# Recognition of a DUF6881 domain by a minibinder

A tryptophan on a beta strand was the landmark of this site on a DUF6881 domain-containing protein from Rubellimicrobium. The site also included a patch of nonpolar side chains and several acidic loops.

Target sequence: MRYYLATWAEPAPDEPVWMALEIEEDGSCPRLIEHFELGWTGTREAWREESDSLLDDPFDPEAAAEDPGLTLREIPAESFAALWEAQETDPPEEE

Starting minibinder, 83 residues: SEELRKFLYTLEIAFNRYKENGGEYKKKKPFPPPSKRYRRYLRRKVAELAGIPAPKGLKNLSLEEKDEVFKKFAKEVREKLAQ

Modelled complex:
């Protein structure tokens, strides 16, 4: 399991300022955290979205880092865990 | 208020992109599209700050119906801002 922090230099108002990703060896993403400019932070889990991964394709950190507006860093598992635990669960989604 | 203007502006950008893409929010590779929970949060905050009800029952509406609901909501919010 590897963990990444993606940060955008000039995020659009409706796009994340940063995103933390949990990546399996096969490049699938079971969990991620997204943070937006207006202070909202959300946790996402692939199983809650009825998928094996939150990404359509295996994560390629070298390809992602080619975006000049993006800074991608690998982070320790405990850094991701701290971010995850700090985000108390949102209310269940209702339709 | 300044806060209401920021939230409405952000919500309008998000909805306009949704509309431009035919009723879906386009992802930026390799990342998924922003969570629909964020857009719902924005709607609730705008409604709360403006003192009017948040739009409901949007899931089963056509894109055209969603646009009508959003235009009406945004107009009401702008009327509050003009006061």
């Amino acid at each position: 399991m590897r963990y990444y922090l993606a940060t955008w230099a000039e995020p659009a108002p409706d796009e994340p300022v940063w995103m933390a990703l949990e990546i399996e060896e096969d490049g699938s993403c079971p969990r991620l955290i997204e943070h937006f400019e207006l202070g909202w932070t959300g946790t996402r889990e692939a199983w809650r979205e009825e998928s094996d991964s939150l990404l359509d394709d295996p994560f390629d950190p070298e390809a992602a880092a080619e975006d000049p507006g993006l800074t991608l860093r690998e982070i320790p598992a405990e850094s991701f865990a701290a971010l995850w635990e700090a985000q108390e669960t949102d209310p269940p989604e209702e339709e | 208020s300044e806060e209401l203007r920021k939230f409405l502006y952000t919500l309008e950008i998000a909805f306009n992109r949704y509309k431009e893409n035919g009723g879906e929010y386009k992802k930026k590779k390799p990342f998924p599209p922003p969570s629909k929970r964020y857009r719902r949060y924005l709607r609730r905050k705008v409604a709360e700050l403006a003192g009017i009800p948040a739009p409901k029952g949007l899931k089963n509406l056509s894109l055209e119906e969603k646009d009508e609901v959003f235009k009406k909501f945004a107009k009401e919010v702008r009327e509050k801002l003009a006061q």

The binder's second helix lay against that tryptophan, Trp40, while its first helix met target Pro13, Asp14 and Leu38. The loop between the helices crossed the target's strands. A script chose the replacements, making each candidate from the current lead, the best design up to that point. All structures and changes in binding were computed from predicted interfaces, and none was measured.

## Candidate 1

Changing binder tyrosine 38 to asparagine and leucine 42 to methionine weakened predicted binding. In the second helix, Tyr38 had rested against target Asp14, Phe36 and Trp40. Asn38 kept the aromatic neighbours and hydrogen-bonded to the Trp40 backbone but no longer reached Asp14, while Met42 drew closer to target Leu38. The first helix also lost contacts. Reduced packing may have outweighed the gains, although the replacements were not tested separately.

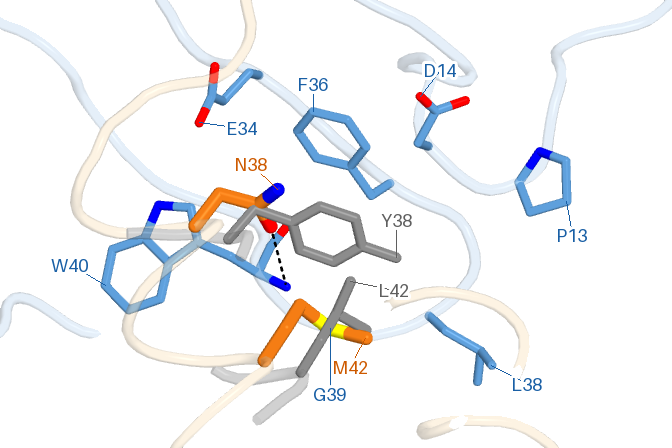
Tyrosine 38 to asparagine and leucine 42 to methionine, with old side chains gray, new ones orange, and target residues, including Phe36, Leu38 and Trp40, blue. Throughout, dashed lines are the polar contacts of just the one model drawn; a bond that most other predictions lack is treated as absent in the text.

## Candidate 2

With binder phenylalanine 31 changed to lysine, predicted affinity was far lower. This loop residue had nestled among target Ala6, Trp8, Met19, Leu21, Phe59 and Leu70, and the lysine variant could not be placed reliably. A charged amine is costly to bury among nonpolar groups, which probably compounded the loss of the ring.

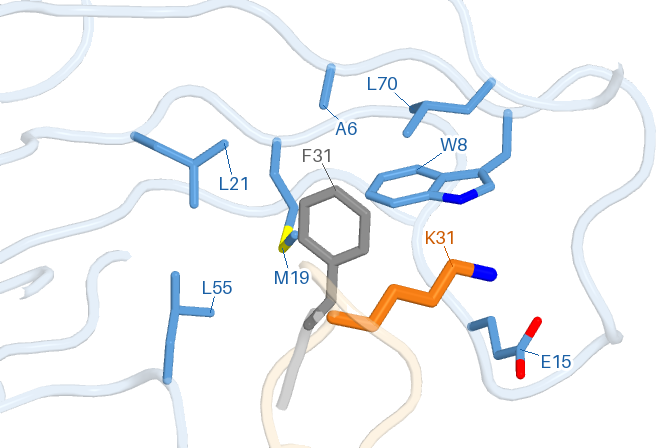
Phenylalanine 31 to lysine, with target Trp8, Met19, Leu21 and Leu70.

## Candidate 3

The replacement of binder alanine 14 by histidine scored above the starting design and became the current lead. From the first helix, alanine had only grazed target Asp14, whereas the larger imidazole lay against it, plausibly filling a gap. Elsewhere, binder Lys28 gained a salt bridge to Asp14, and binder Ser35 and Tyr41 gained hydrogen bonds to target Glu34 and the Leu38 backbone, respectively. Some contacts disappeared, including the hydrogen bond from binder Tyr25 to Asp14.

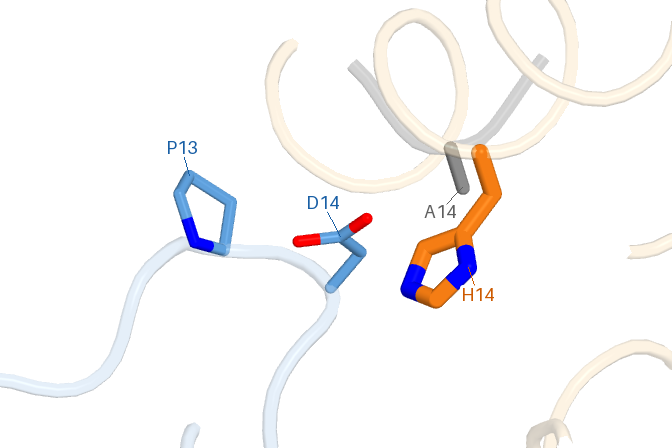
Alanine 14 to histidine, beside target Pro13 and Asp14.

## Candidate 4

Converting binder arginine 17 to serine left predicted binding about the same, and the lead kept arginine. Its salt bridge from the first helix to target Asp14 vanished, and serine found no lasting partner. The bridge apparently contributed little, as is common when water competes for an ion pair.

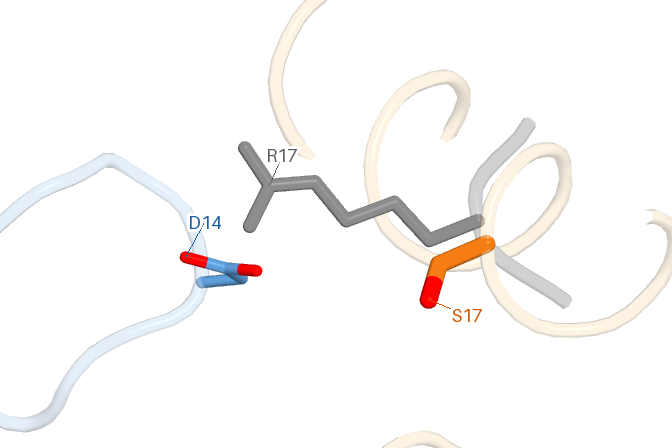
Arginine 17 to serine, with target Asp14.

## Candidate 5

Predicted affinity was lower after binder histidine 14 was changed to tyrosine. Tyrosine preserved the contact with target Asp14 and added both packing and a backbone hydrogen bond at target Pro13. However, binder Lys6 and Tyr41 lost their contacts with target Leu38. The longer ring may have gained its local contacts at the expense of how the helices sat.

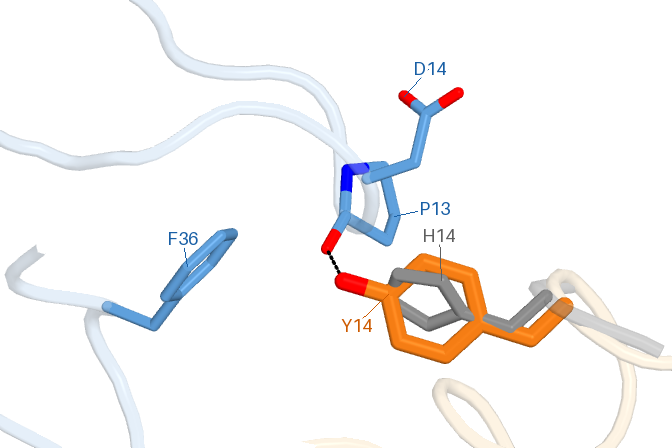
Histidine 14 to tyrosine, with target Pro13, Asp14 and Phe36.

## Candidate 6

Together, phenylalanine 31 to histidine and serine 35 to alanine in the binder's loop scored far below the current lead. Phe31 had occupied the nonpolar patch, and Ser35 had hydrogen-bonded to target Glu34 and touched Arg44. No dependable arrangement emerged for the new complex. The more polar ring, the missing hydroxyl or both could have been responsible.

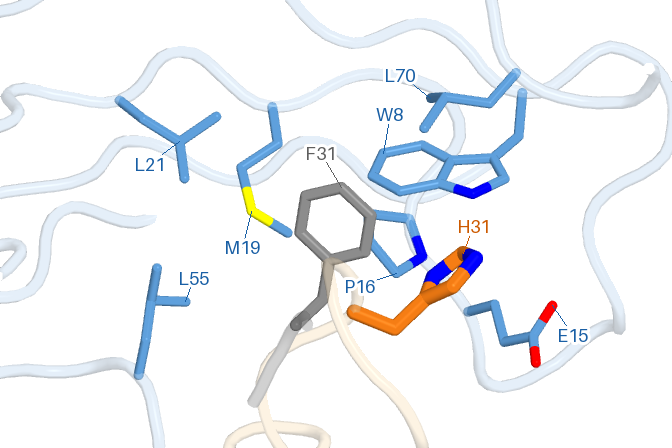
Phenylalanine 31 to histidine, with target Trp8, Met19, Leu21 and Leu70.

## Candidate 7

Changing binder proline 33 to glutamine and tyrosine 38 to arginine made predicted binding much weaker. In the lead, the Pro33 backbone hydrogen-bonded to target Arg44, and Tyr38 lay against target Phe36 and Trp40. The variant's position was too uncertain to assign contacts. Glutamine may have loosened the loop, and arginine may have suited the aromatic surface poorly, but their effects could not be separated.

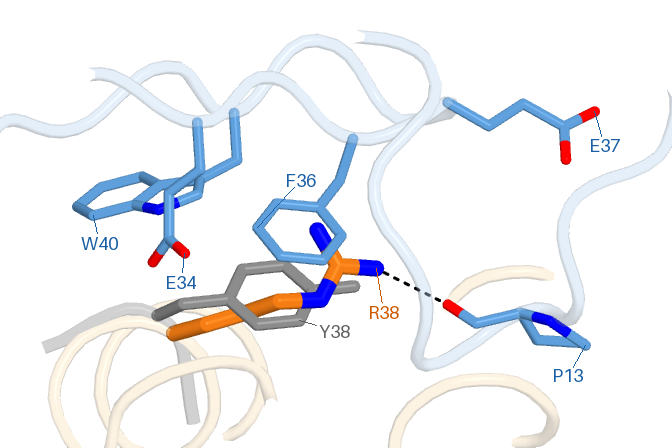
Tyrosine 38 to arginine, with target Phe36 and Trp40.

## Candidate 8

Binder arginine 17 to serine, now paired with serine 35 to aspartate, gave lower predicted affinity. Ser17 again lacked a steady partner. Asp35 retained the backbone hydrogen bond to target Glu34 and the contact with Arg44, but put a negative charge beside Glu34 where a hydroxyl had bonded. Because the replacement at 17 had been neutral alone, this repulsion was the likelier cause, and new salt bridges elsewhere did not offset the loss.

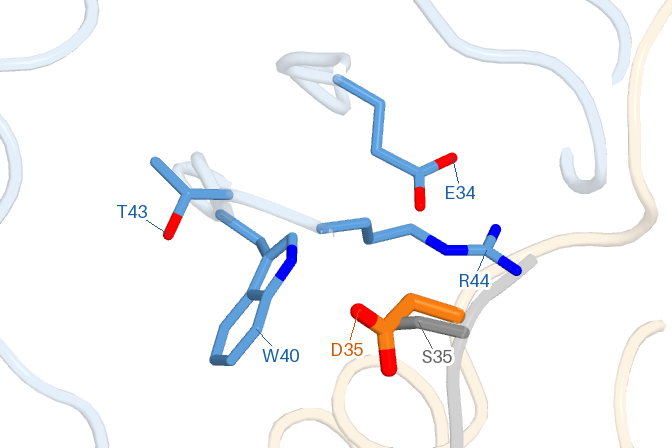
Serine 35 to aspartate, beside target Glu34 and Arg44.

## Candidate 9

When binder proline 32 was changed to isoleucine, predicted binding was far weaker. Proline had fitted against target Met19, Leu32 and Arg44, whereas isoleucine met Trp8, Pro16 and Met19. The binder shifted, and its Lys27 lost the salt bridge to target Asp56. Proline's ring restricts the backbone, so it probably maintained a loop shape that nonpolar bulk alone could not.

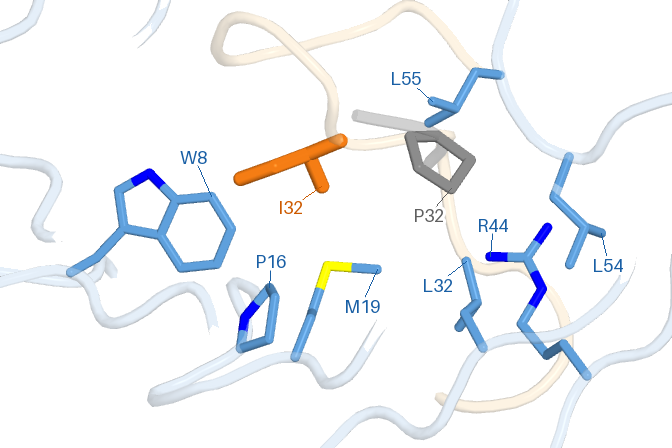
Proline 32 to isoleucine, with target Trp8, Pro16, Met19, Leu32 and Arg44.

## Candidate 10

Binder lysine 28 to asparagine scored about level with the current lead and was not carried forward. The loop lysine had formed salt bridges with target Asp14 and Glu15. Asparagine instead hydrogen-bonded to the Asp14 backbone, which may have compensated for the missing charge.

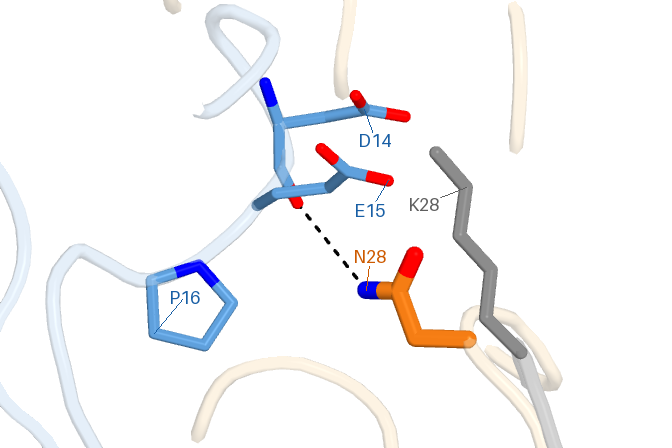
Lysine 28 to asparagine, with target Asp14, Glu15 and Pro16.

## Candidate 11

Predicted affinity fell steeply with binder proline 30 to leucine and phenylalanine 31 to proline. Pro30 had touched target Phe59 and Ala64, next to the patch occupied by Phe31, and the altered binder had no convincing placement. Loss of the phenyl ring would fit the earlier results at position 31, although leucine may also have disturbed the loop.

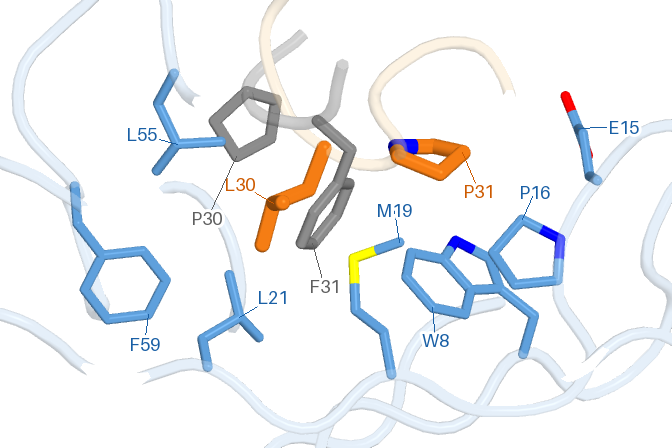
Proline 30 to leucine and phenylalanine 31 to proline, with target Trp8, Met19, Leu21 and Phe59.

## Candidate 12

Shortening binder lysine 27 to serine weakened predicted binding. Lysine had extended from the loop to lie along target Asp56 and pair with its carboxylate, whereas serine scarcely reached it. With no other contacts changing, the result suggested that this long, positive side chain made a useful contribution.

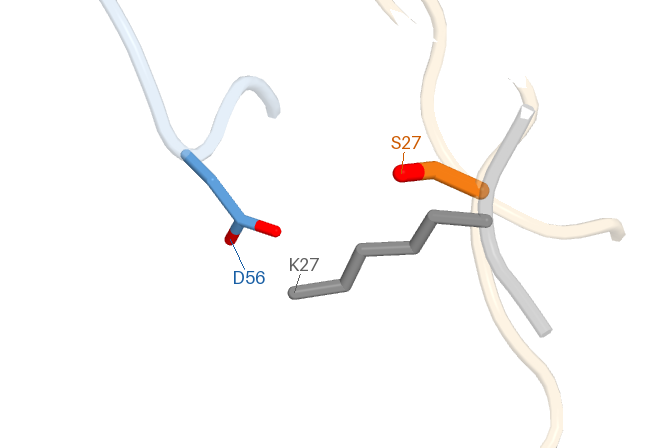
Lysine 27 to serine, with target Asp56.

## Candidate 13

A binder carrying serine 35 to tryptophan and arginine 37 to isoleucine scored far below the current lead. Trp35 touched target Arg44 and Glu49 but gave up serine's hydrogen bonds to Glu34. In the second helix, Ile37 stayed against target Trp40 and reached Pro91, but could not reproduce arginine's hydrogen bond to the Thr43 backbone. Added packing seemed a poor exchange for polar bonds to the strands, though neither replacement was isolated.

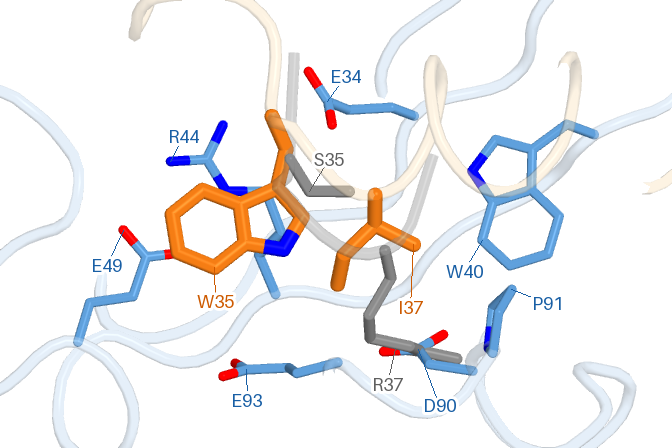
Serine 35 to tryptophan and arginine 37 to isoleucine, with target Glu34, Trp40, Arg44, Glu49 and Pro91.

## Candidate 14

Changing binder isoleucine 13 to leucine and tyrosine 38 to tryptophan strengthened predicted binding, and both joined His14 in the current lead. Leu13 met target Pro13 and Asp14, as isoleucine had. Trp38 kept tyrosine's contacts with target Phe36 and Trp40 and also reached Asp14, to which binder His14 now hydrogen-bonded. The broader indole plausibly spanned the strands and the acidic loop better, but binder Thr10 also gained packing, and leucine may have helped by reseating the first helix.

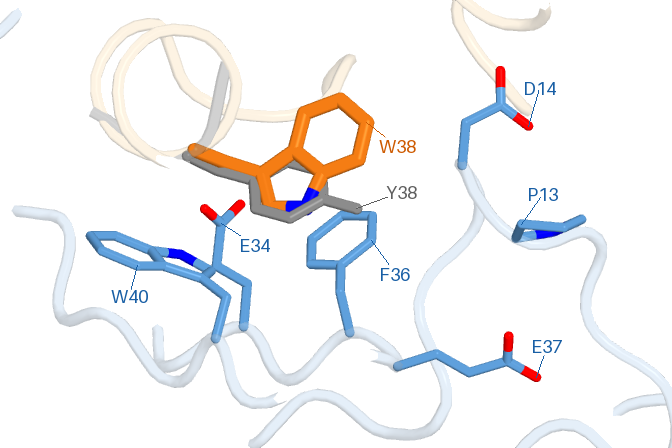
Tyrosine 38 to tryptophan, with target Asp14, Phe36 and Trp40.

## Candidate 15

With binder lysine 28 changed to serine, predicted affinity was lower. Lysine's packing and salt bridge with target Glu15 gave way to a hydrogen bond. Since neutral asparagine had been tolerated in the previous lead, charge alone was an incomplete explanation. Serine's shorter reach or the altered surroundings may have mattered.

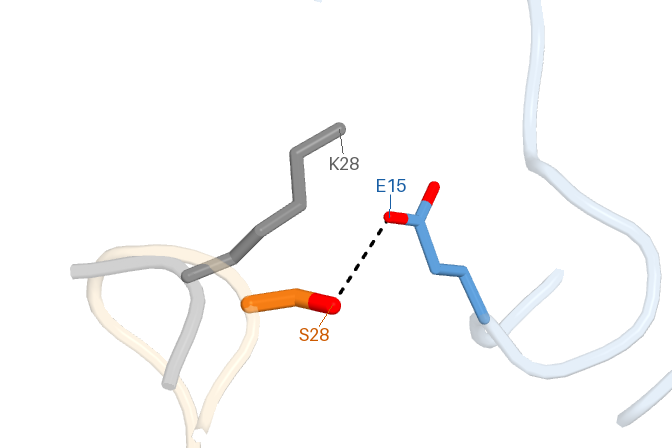
Lysine 28 to serine, beside target Glu15.

## Candidate 16

Predicted binding was essentially unchanged by binder glycine 57 to phenylalanine, and glycine stayed. This position, in a later loop, had only brushed target Glu95, and the new ring made no persistent contact. It probably lay too far toward the periphery for extra bulk to help.

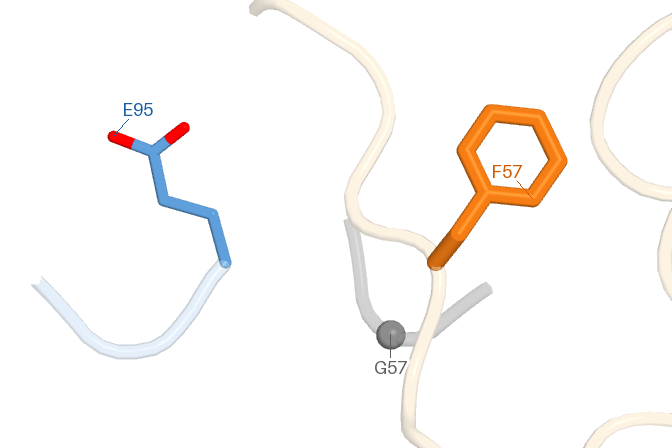
Glycine 57 to phenylalanine, with target Glu95.

## Candidate 17

Changing binder proline 34 to tyrosine made predicted binding much weaker. Proline had rested on target Phe36, and tyrosine additionally reached Glu15, Pro16 and Met19. Meanwhile, binder Lys6 and Tyr41 lost hold of target Leu38. A bulkier, less constrained loop residue may have unsettled the helices despite its wider contacts.

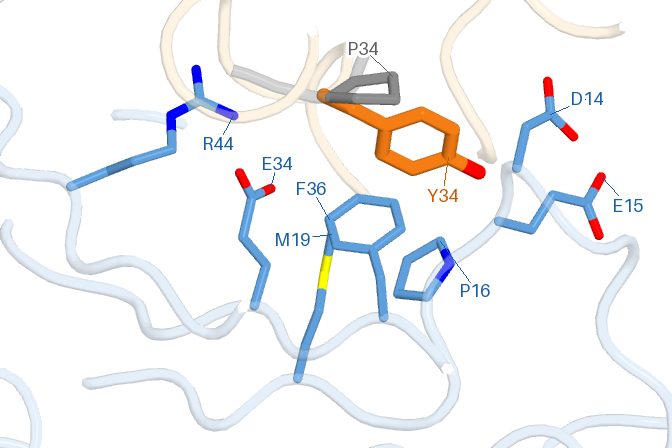
Proline 34 to tyrosine, with target Glu15, Pro16, Met19 and Phe36.

## The final design

Candidate 14 was the best overall. It carried isoleucine 13 to leucine, alanine 14 to histidine and tyrosine 38 to tryptophan, scored far above the starting design, and had a confidently predicted interface.

Final sequence: SEELRKFLYTLELHFNRYKENGGEYKKKKPFPPPSKRWRRYLRRKVAELAGIPAPKGLKNLSLEEKDEVFKKFAKEVREKLAQ

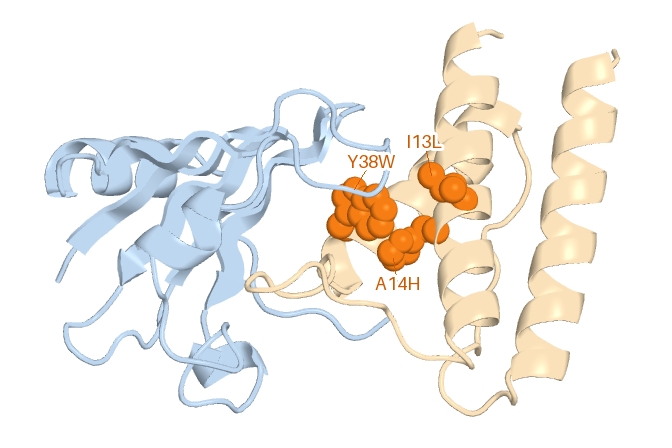
The final complex, with the target pale blue, the binder pale orange, and the side chains of binder Leu13, His14 and Trp38 as orange spheres.

## What the target wanted from a binder

The predictions favored a precisely shaped binder loop. Phenylalanine at 31 suited the nonpolar patch around target Trp8, Met19, Leu21 and Leu70, with prolines at 32 and 34 apparently holding the chain in place. A small hydrogen-bonding residue at 35 suited target Glu34. Lysine was preferred at 27, facing target Asp56, while position 28 accepted lysine or, in an earlier lead, asparagine.

On the binder's helices, the predictions favored histidine over alanine or tyrosine at 14, against target Asp14. A large aromatic residue at 38 beside target Phe36 and Trp40, leucine at 13 and arginine at 37 were also supported, although only by paired replacements. Binder positions 17 and 57 tolerated the changes tried.

The changes to avoid, by these predictions, were removing the phenyl ring at 31, replacing the loop prolines, placing an acid beside target Glu34, and trimming lysine 27 or 28 to serine. Extra bulk was disfavored where it came at the cost of the loop's fit, its hydrogen bonds to the strands, or the helices' contacts with target Leu38.